# A minibinder against a CarD family regulator from Oceanithermus

The target was a CarD family transcriptional regulator from Oceanithermus, or possibly one domain of it. The binding site centred on an exposed strand, with a hydrophobic patch on one side and a positively charged helical stretch on the other.

Target sequence: MAAMGFNVGDPVVYPAQGGGYIREIAEREVMGERNTYYVIELLRKPGTIMVPVEKAERLGLRPPLAGADRDALVRALGEARDLASGWPARQREIGRALSESDPLELARMLASLHRRHQLRPLSGTEHQQYRELVGILSEELALAENGDLQAAEAYLTERLNALADEA

Starting minibinder, 80 residues: RRIEIEVHIDGNEIEFVFILRRDEDDEDEDEEEELEELMELLGKAVIAEIIKQLRKNGGSITKDEARRIADRIIDRYLNQ

In silico complex, binder last:
């Protein structure tokens, strides 16, 4: 069976740029060719992404994690690691996680920063990275349900704290 | 206003992903219309420049060359 496409109203996530809802499926002429685009209205950082329908799957457009995949994301919030002690290496670790946009690695990075913050103050840059990770994962969780970012952030924070205590 | 364009090259195909980010302080109802106009103009301008480079280079262009062309044209239109 061929891979299912997306319909207007579907929640989607586009790697590194964020997620939202399909607002429209529109034909546009680009480079002399008529192509069909998913027009996506972003949820967390307001804006629009236009992704070619024919290339959307290869470009990484996907639904938000659900079922067992969502459960794996929540478990990853309990998988904190020791971050590199040196600032340059630590920044590379954090930057790599953010650029690769793997939800499980993003969750592990958030957990790792959370644990570090329990032991010592985060830098201004690390606070920004922490808030960005919370935003990205809250968006993922919100899109899987009803789009309520505040509720998703509260859930995420509560789970992060609870799982850190169990470790 | 912030417009980003991802350029994806797969074999002989060049694909664009268009990203319009809205500033929280802007109540810019016309941004969507401006983006559509820019997409039309940008598409034509990029195609024309790629064809020009293909003729100059004997019918081929690298991924990096195509990306640099798109970036230059994007900068020109966004910074007018």
């Amino acid at each position: 069976m061929a891979a299912m496409g997306f319909n207007v109203g579907d929640p989607v996530v586009y790697p590194a740029q964020g997620g939202g809802y399909i607002r429209e499926i529109a034909e546009r002429e680009v480079m002399g060719e008529r192509n069909t685009y998913y027009v996506i209205e972003l949820l967390r950082k307001p804006g629009t992404i236009m992704v070619p329908v024919e290339k959307a799957e290869r470009l990484g457009l996907r639904p938000p994690l659900a079922g067992a995949d969502r459960d794996a994301l929540v478990r990853a919030l309990g998988e904190a690691r020791d971050l590199a002690s040196g600032w340059p290496a630590r920044q590379r670790e954090i930057g790599r996680a953010l650029s690769e946009s793997d939800p499980l690695e993003l969750a592990r990075m958030l957990a790792s920063l959370h644990r570090r913050h329990q032991l010592r103050p985060l830098s201004g840059t690390e606070h920004q990275q922490y808030r960005e990770l919370v935003g990205i994962l809250s968006e993922e969780l919100a899109l899987a349900e009803n789009g309520d970012l505040q509720a998703a952030e509260a859930y995420l924070t509560e789970r992060l704290n609870a799982l850190a205590d169990e470790a | 206003r912030r417009i980003e364009i991802e350029v994806h090259i797969d074999g002989n195909e060049i694909e664009f992903v268009f990203i319009l980010r809205r500033d929280e302080d802007d109540e810019d109802e016309d941004e969507e219309e401006e983006l559509e106009e820019l997409m039309e103009l940008l598409g034509k301008a990029v195609i024309a420049e790629i064809i020009k480079q293909l003729r100059k280079n004997g019918g081929s262009i690298t991924k990096d060359e195509a990306r640099r062309i798109a970036d230059r044209i994007i900068d020109r239109y966004l910074n007018q």

The binder's second strand paired with the target backbone at T48 and M50. Its first strand reached target Y14, Q17, R58 and L59, while its first helix lay against target R23, R28 and M31.

All structures here, and all gains, losses and neutral effects, were computed rather than measured. Each candidate was made from the working design, meaning the best so far, and its mutations were kept only if it improved on that design.

## The binder's helices

The first candidate carried E32→Y in the first helix, where the glutamate formed a salt bridge with target R23. In comparison to the starting design, it showed about the same predicted affinity. The tyrosine rested against target R23 and T48, perhaps trading an exposed ion pair for packing of similar worth.

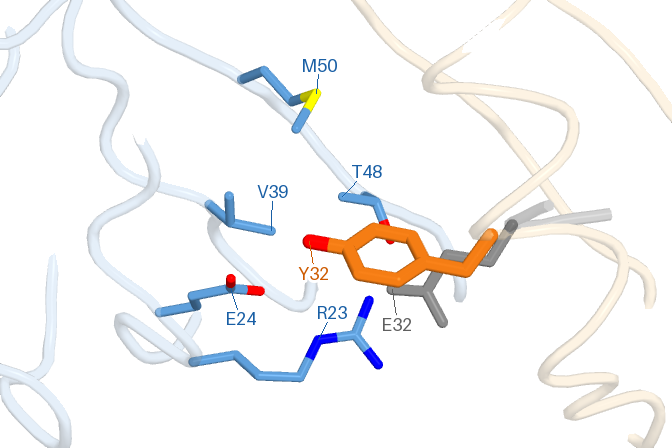
E32→Y near target R23 and T48, with the old side chain in gray, the new one in orange and target residues in blue. Each close-up shows one of several predicted models, with close polar atoms joined by dashes; a bond that most other predictions lack is treated as absent in the text.

I74→V shortened a second-helix residue that had no lasting contact with the target. Grafting it onto the working design improved the modelled grip, and it was kept. The valine also stayed off the target. Elsewhere, binder L35 met target T48 and binder K44 met target M31, while binder F16 left target V30. The helices may have settled differently, but no direct contact explained the gain.

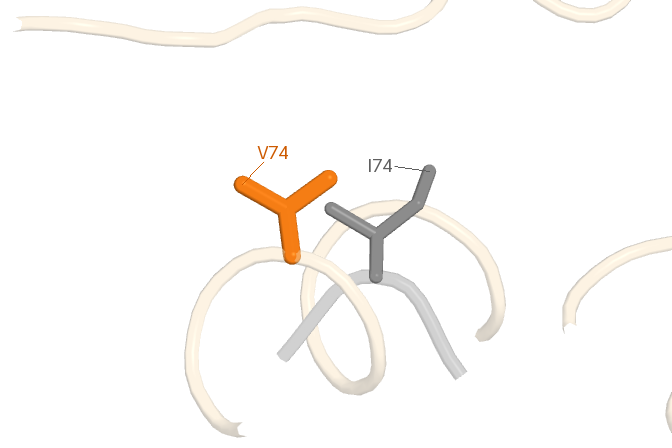
I74→V, with no target residue near enough to draw.

## The central strand and its neighbours

E15→R, V17→I and I19→T came together on the second strand. The original residues touched target K55, target Y14, and target Q17 and I49, respectively. The predicted effect was far weaker binding, and the binder could no longer be placed reliably. An arginine facing a lysine, crowding at position 17 or lost hydrophobic surface at 19 could each have contributed.

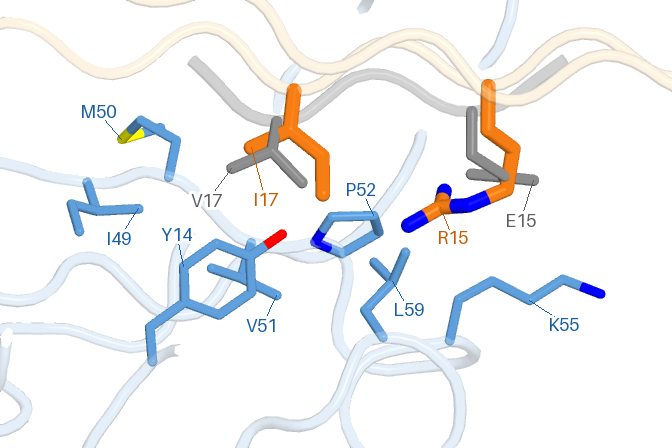
V17→I and E15→R, overlaid on the earlier design's pose, near target Y14, I49, K55 and L59.

Another candidate combined D10→R, V17→F and I47→V. Binder D10 had formed a salt bridge with target R58, while binder V17 and I47 leaned on target Y14 and M31, respectively. Compared with the working design, it showed a large loss of predicted affinity, and its position on the target was uncertain. Charge repulsion at position 10 and bulk at 17 were both plausible causes.

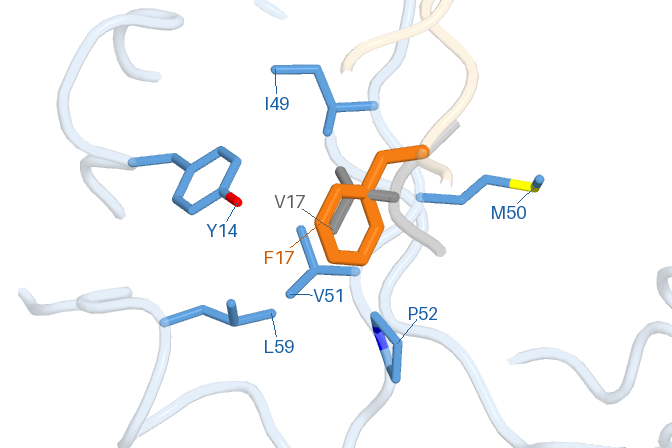
V17→F among target Y14, I49, V51 and L59.

F18→Y added a hydroxyl to a residue that touched target Y37 and shared a backbone hydrogen bond with target M50. It tightened the predicted grip and was carried forward. The tyrosine kept both contacts and also lay against that methionine. Binder E13 gained a salt bridge to target R58, and binder E40 a hydrogen bond to the backbone of target M31, suggesting a closer overall fit.

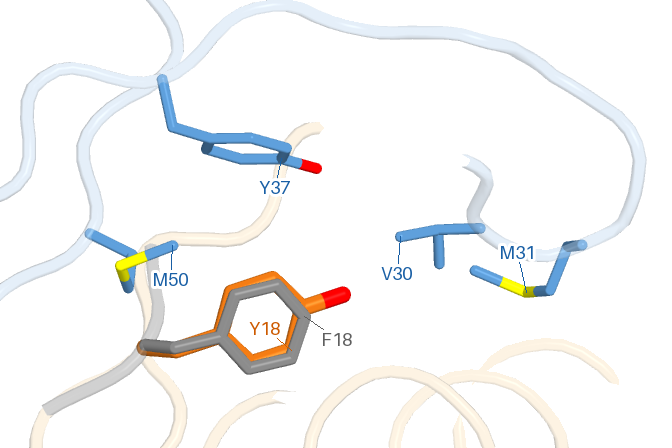
F18→Y beside target V30, M31, Y37 and M50.

Next came F16→L, E40→R and the reversal Y18→F. Binder F16 and E40 had both contacted target M31, and binder Y18 had touched target Y37 and M50. Binding was expected to get stronger, so all three were kept. Binder F18 held its backbone bond and packing with target M50, but binder L16 only grazed target Y37, M50 and P52, and binder R40 just reached target E29. These contacts did not explain the gain, and no single mutation could be credited.

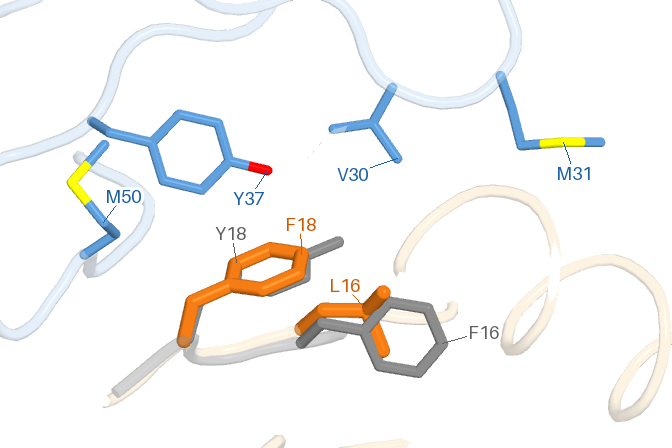
Y18→F and F16→L with target V30, M31, Y37 and M50.

## The polar rim

E36→Q removed the charge from a first-helix residue lying against target R28. Relative to the working design, computed affinity was essentially unchanged. The glutamine made the same contact, which suggested that a negative charge mattered little there.

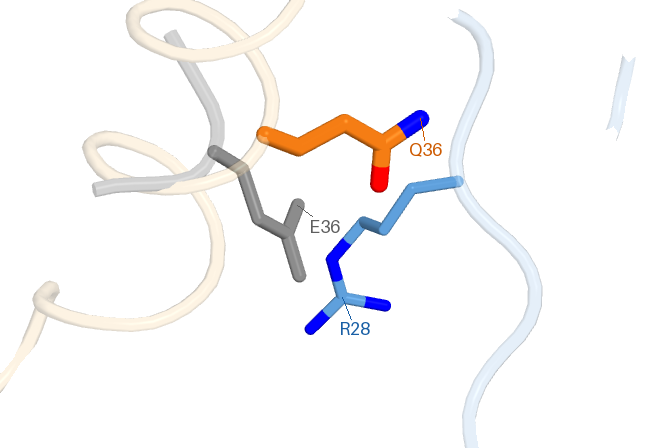
E36→Q next to target R28.

E15→L, R22→L and E32→P were tried together. Binder E15 touched target K55, and binder E32 sat near the like-charged target E24. Binder R22 formed a salt bridge with target E41 and held target P46 through packing and a backbone hydrogen bond. Grafting in the set left the modelled grip about the same, though the binder shifted. Its L15 touched target K55 and L59, while L22 and P32 made no persistent contact. Gains along the strand may have offset the lost loop contacts.

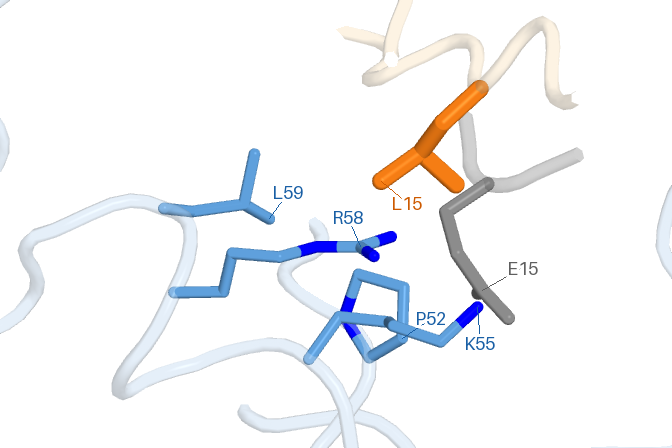
E15→L near target P52, K55, R58 and L59.

R21→Y replaced an arginine that hydrogen bonded to both the backbone and side chain of target Q17. The predicted effect was weaker binding. The tyrosine only brushed target Q17, K45, P46 and G47, and binder E4, R22 and L35 lost contacts with target Q17, P46 and T48, respectively. A rigid ring probably could not replace the arginine's reach and hydrogen-bond donors.

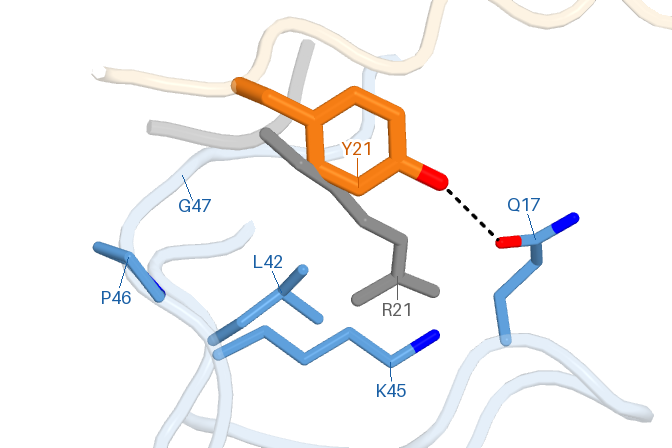
R21→Y with target Q17, K45, P46 and G47.

## The face around target K55 and L59

E15→Q neutralised the binder glutamate resting against target K55. Compared with the working design, the candidate showed no real change in predicted affinity. The glutamine kept that contact, and binder D10 formed a salt bridge to the same lysine, possibly standing in for the missing charge.

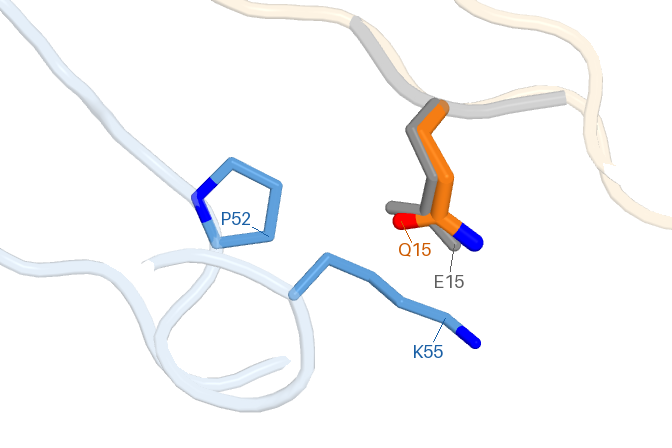
E15→Q beside target P52 and K55.

E15→Y put an aromatic ring in place of that same glutamate beside target K55. It improved the computed grip and joined the working design. The tyrosine spanned target K55 and L59, and binder V17 now reached that leucine too. Added nonpolar coverage was a likely reason. Leucine at position 15 had made similar contacts, but its companion mutations may have masked any benefit.

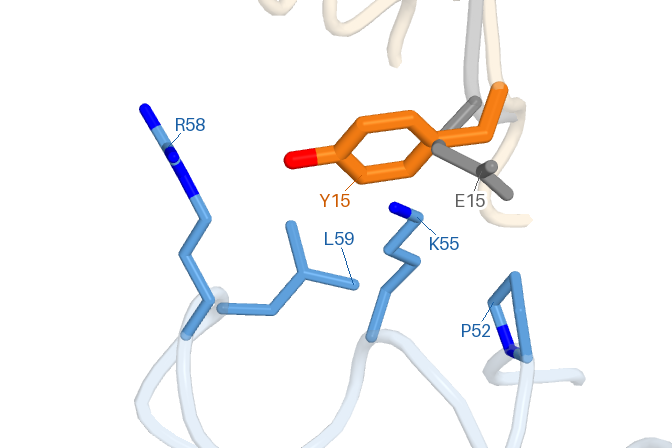
E15→Y with target P52, K55, R58 and L59.

D10→M exchanged the salt-bridge partner of target R58 for a flexible, nonpolar residue. Binding was expected to be neither stronger nor weaker. The methionine lay across target K55, R58 and L59, and binder Y15 reached target P52. However, binder Y15 and V17 both left target L59, and binder E13 lost its bridge to target K55, so contacts seemed merely redistributed.

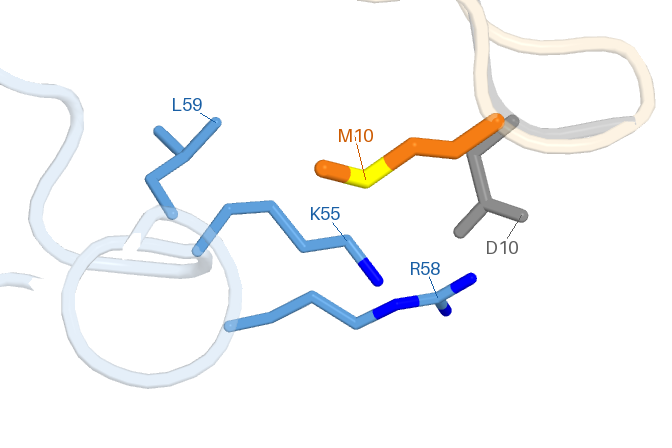
D10→M near target K55, R58 and L59.

V17→F was then tried alone, at a valine that now touched target Y14 and L59. Against the working design, predicted affinity fell sharply, and no dependable binding arrangement emerged. The space was probably too tight for a ring. This mutation might have sufficed to cause the earlier loss with D10→R and I47→V, while the effect of V17→I alone remained unknown.

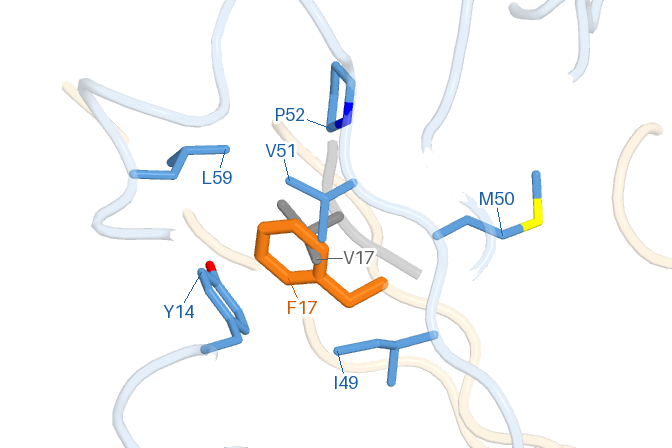
V17→F with target Y14, I49, V51 and L59.

Y15→W enlarged the ring that covered target K55 and L59. It left the modelled grip about unchanged. The tryptophan touched target P52, E54 and K55, and both it and binder V17 lost target L59. New surface and a salt bridge from binder D10 to target K55 may have compensated. Tyrosine stayed.

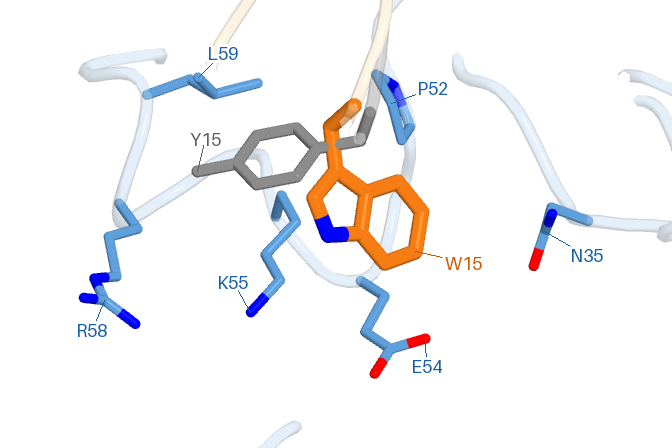
Y15→W among target P52, E54, K55 and L59.

## The target's M31 loop and the strand ends

I47→G removed a first-helix side chain that rested on target M31. The predicted effect was stronger binding, and the mutation was kept. The glycine scarcely met the methionine, but binder I14 now did, and binder L16 reached target V30. Some contacts with target Q17, P46 and L59 lapsed. Although glycine usually destabilises a helix, the freed space may have let the target loop settle against the binder's strand.

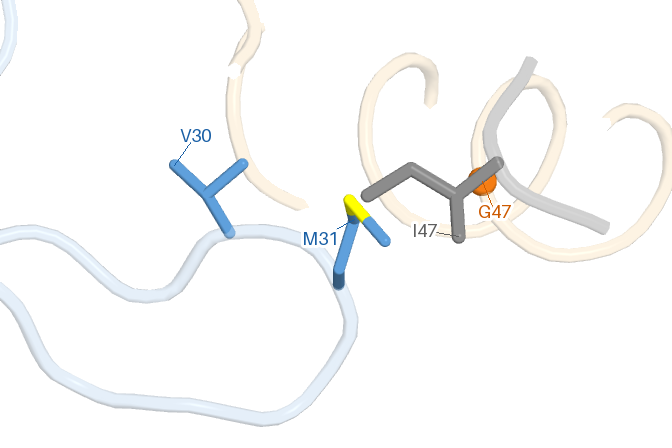
I47→G beside target V30 and M31.

E4→I changed a first-strand residue that by then only skimmed target Q17. In comparison to the working design, computed affinity was about the same. The isoleucine found no stable partner, though binder V17 regained target L59. Position 4 appeared peripheral.

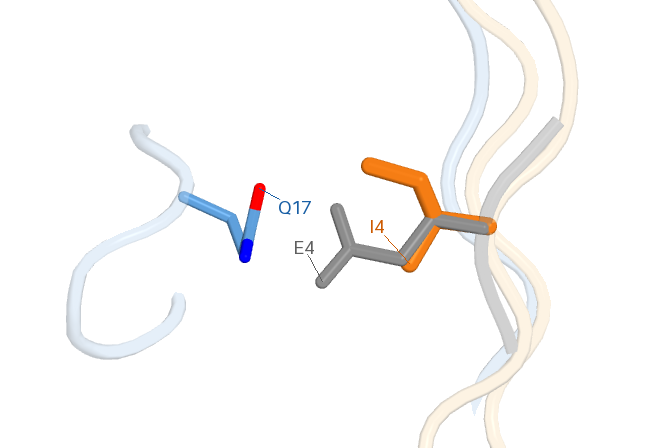
E4→I near target Q17.

D10→E, L20→I and S60→K came as a set. Binder D10 paired with target R58, binder L20 shared a backbone hydrogen bond with target T48, and binder S60 had no regular target contact. Grafting them in improved the predicted grip, and all were kept. Binder E10 preserved the salt bridge, I20 kept its backbone bond while adding contact with target M50, and K60 stayed free. Binder R22 regained its packing against target P46, and binder E29 bridged to target R23, albeit near the like-charged target E41. The extra packing may have helped, but no mutation was tested alone.

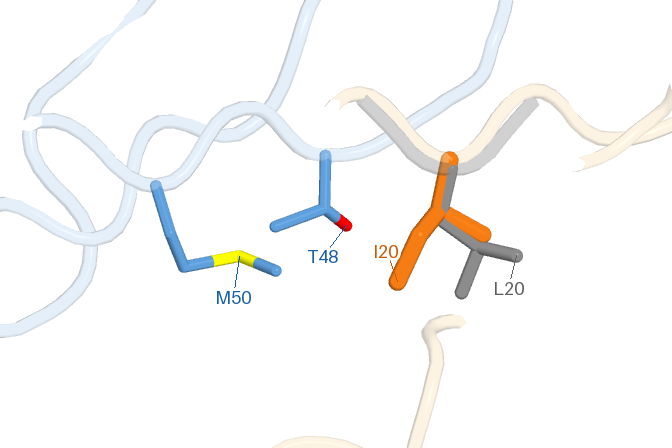
L20→I with target T48 and M50.

E13→Y replaced a second-strand glutamate that formed a salt bridge with target K55. Binding was predicted to stay about the same. The tyrosine made no lasting contact, but binder E10 took up the lysine, probably covering the loss. Binder Y15 also moved from target L59 to P52, and binder L16 gained a backbone hydrogen bond to target Y37.

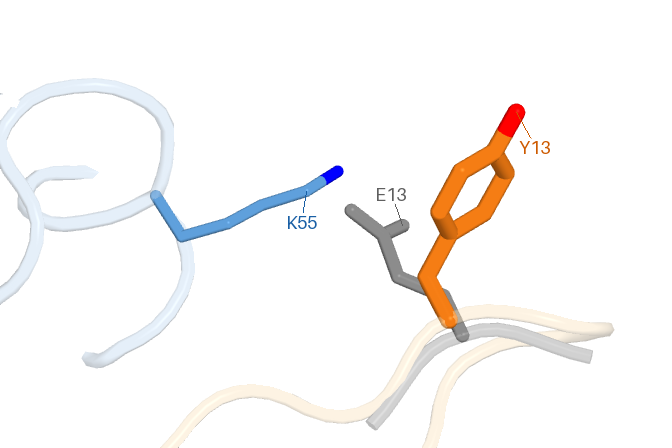
E13→Y beside target K55.

## The interface as a whole

The best design overall carried D10→E, E15→Y, F16→L, L20→I, E40→R, I47→G, S60→K and I74→V. It was predicted to bind far better than the starting design, with a confidently modelled interface.

Final sequence: RRIEIEVHIEGNEIYLVFIIRRDEDDEDEDEEEELEELMRLLGKAVGAEIIKQLRKNGGKITKDEARRIADRIVDRYLNQ

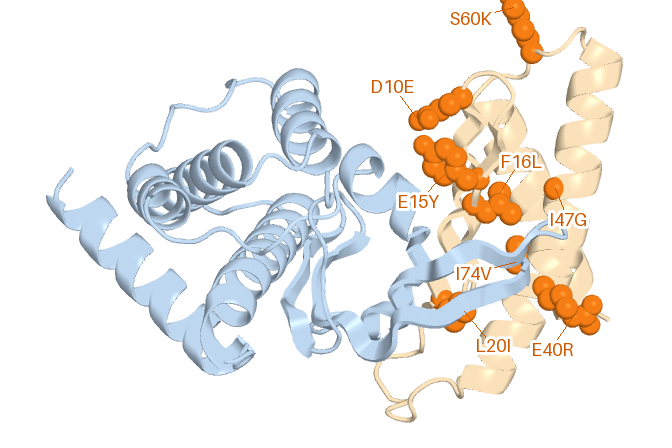
The final complex, with the target in pale blue, the binder in pale orange and side chains that differ from the start as orange spheres.

The predictions favored a binder strand paired through positions 18 and 20 with target M50 and T48, carrying an aromatic residue at 18 and aliphatic ones at 19 and 20. They favored a small valine at 17 against target Y14, tyrosine at 15 over the target's K55 region, and arginine at 21 to hydrogen bond with target Q17. Around target V30 and M31, the preferred design had hydrophobic residues at binder positions 14 and 16, with glycine leaving room at 47.

Individual salt bridges from binder positions 10, 13 and 32 appeared replaceable. The predictions argued against a bulky ring at 17 and against trading the arginine at 21 for tyrosine. Arginine at 10 or 15, facing target R58 and K55, was also suspect, although it appeared only alongside mutations at 17.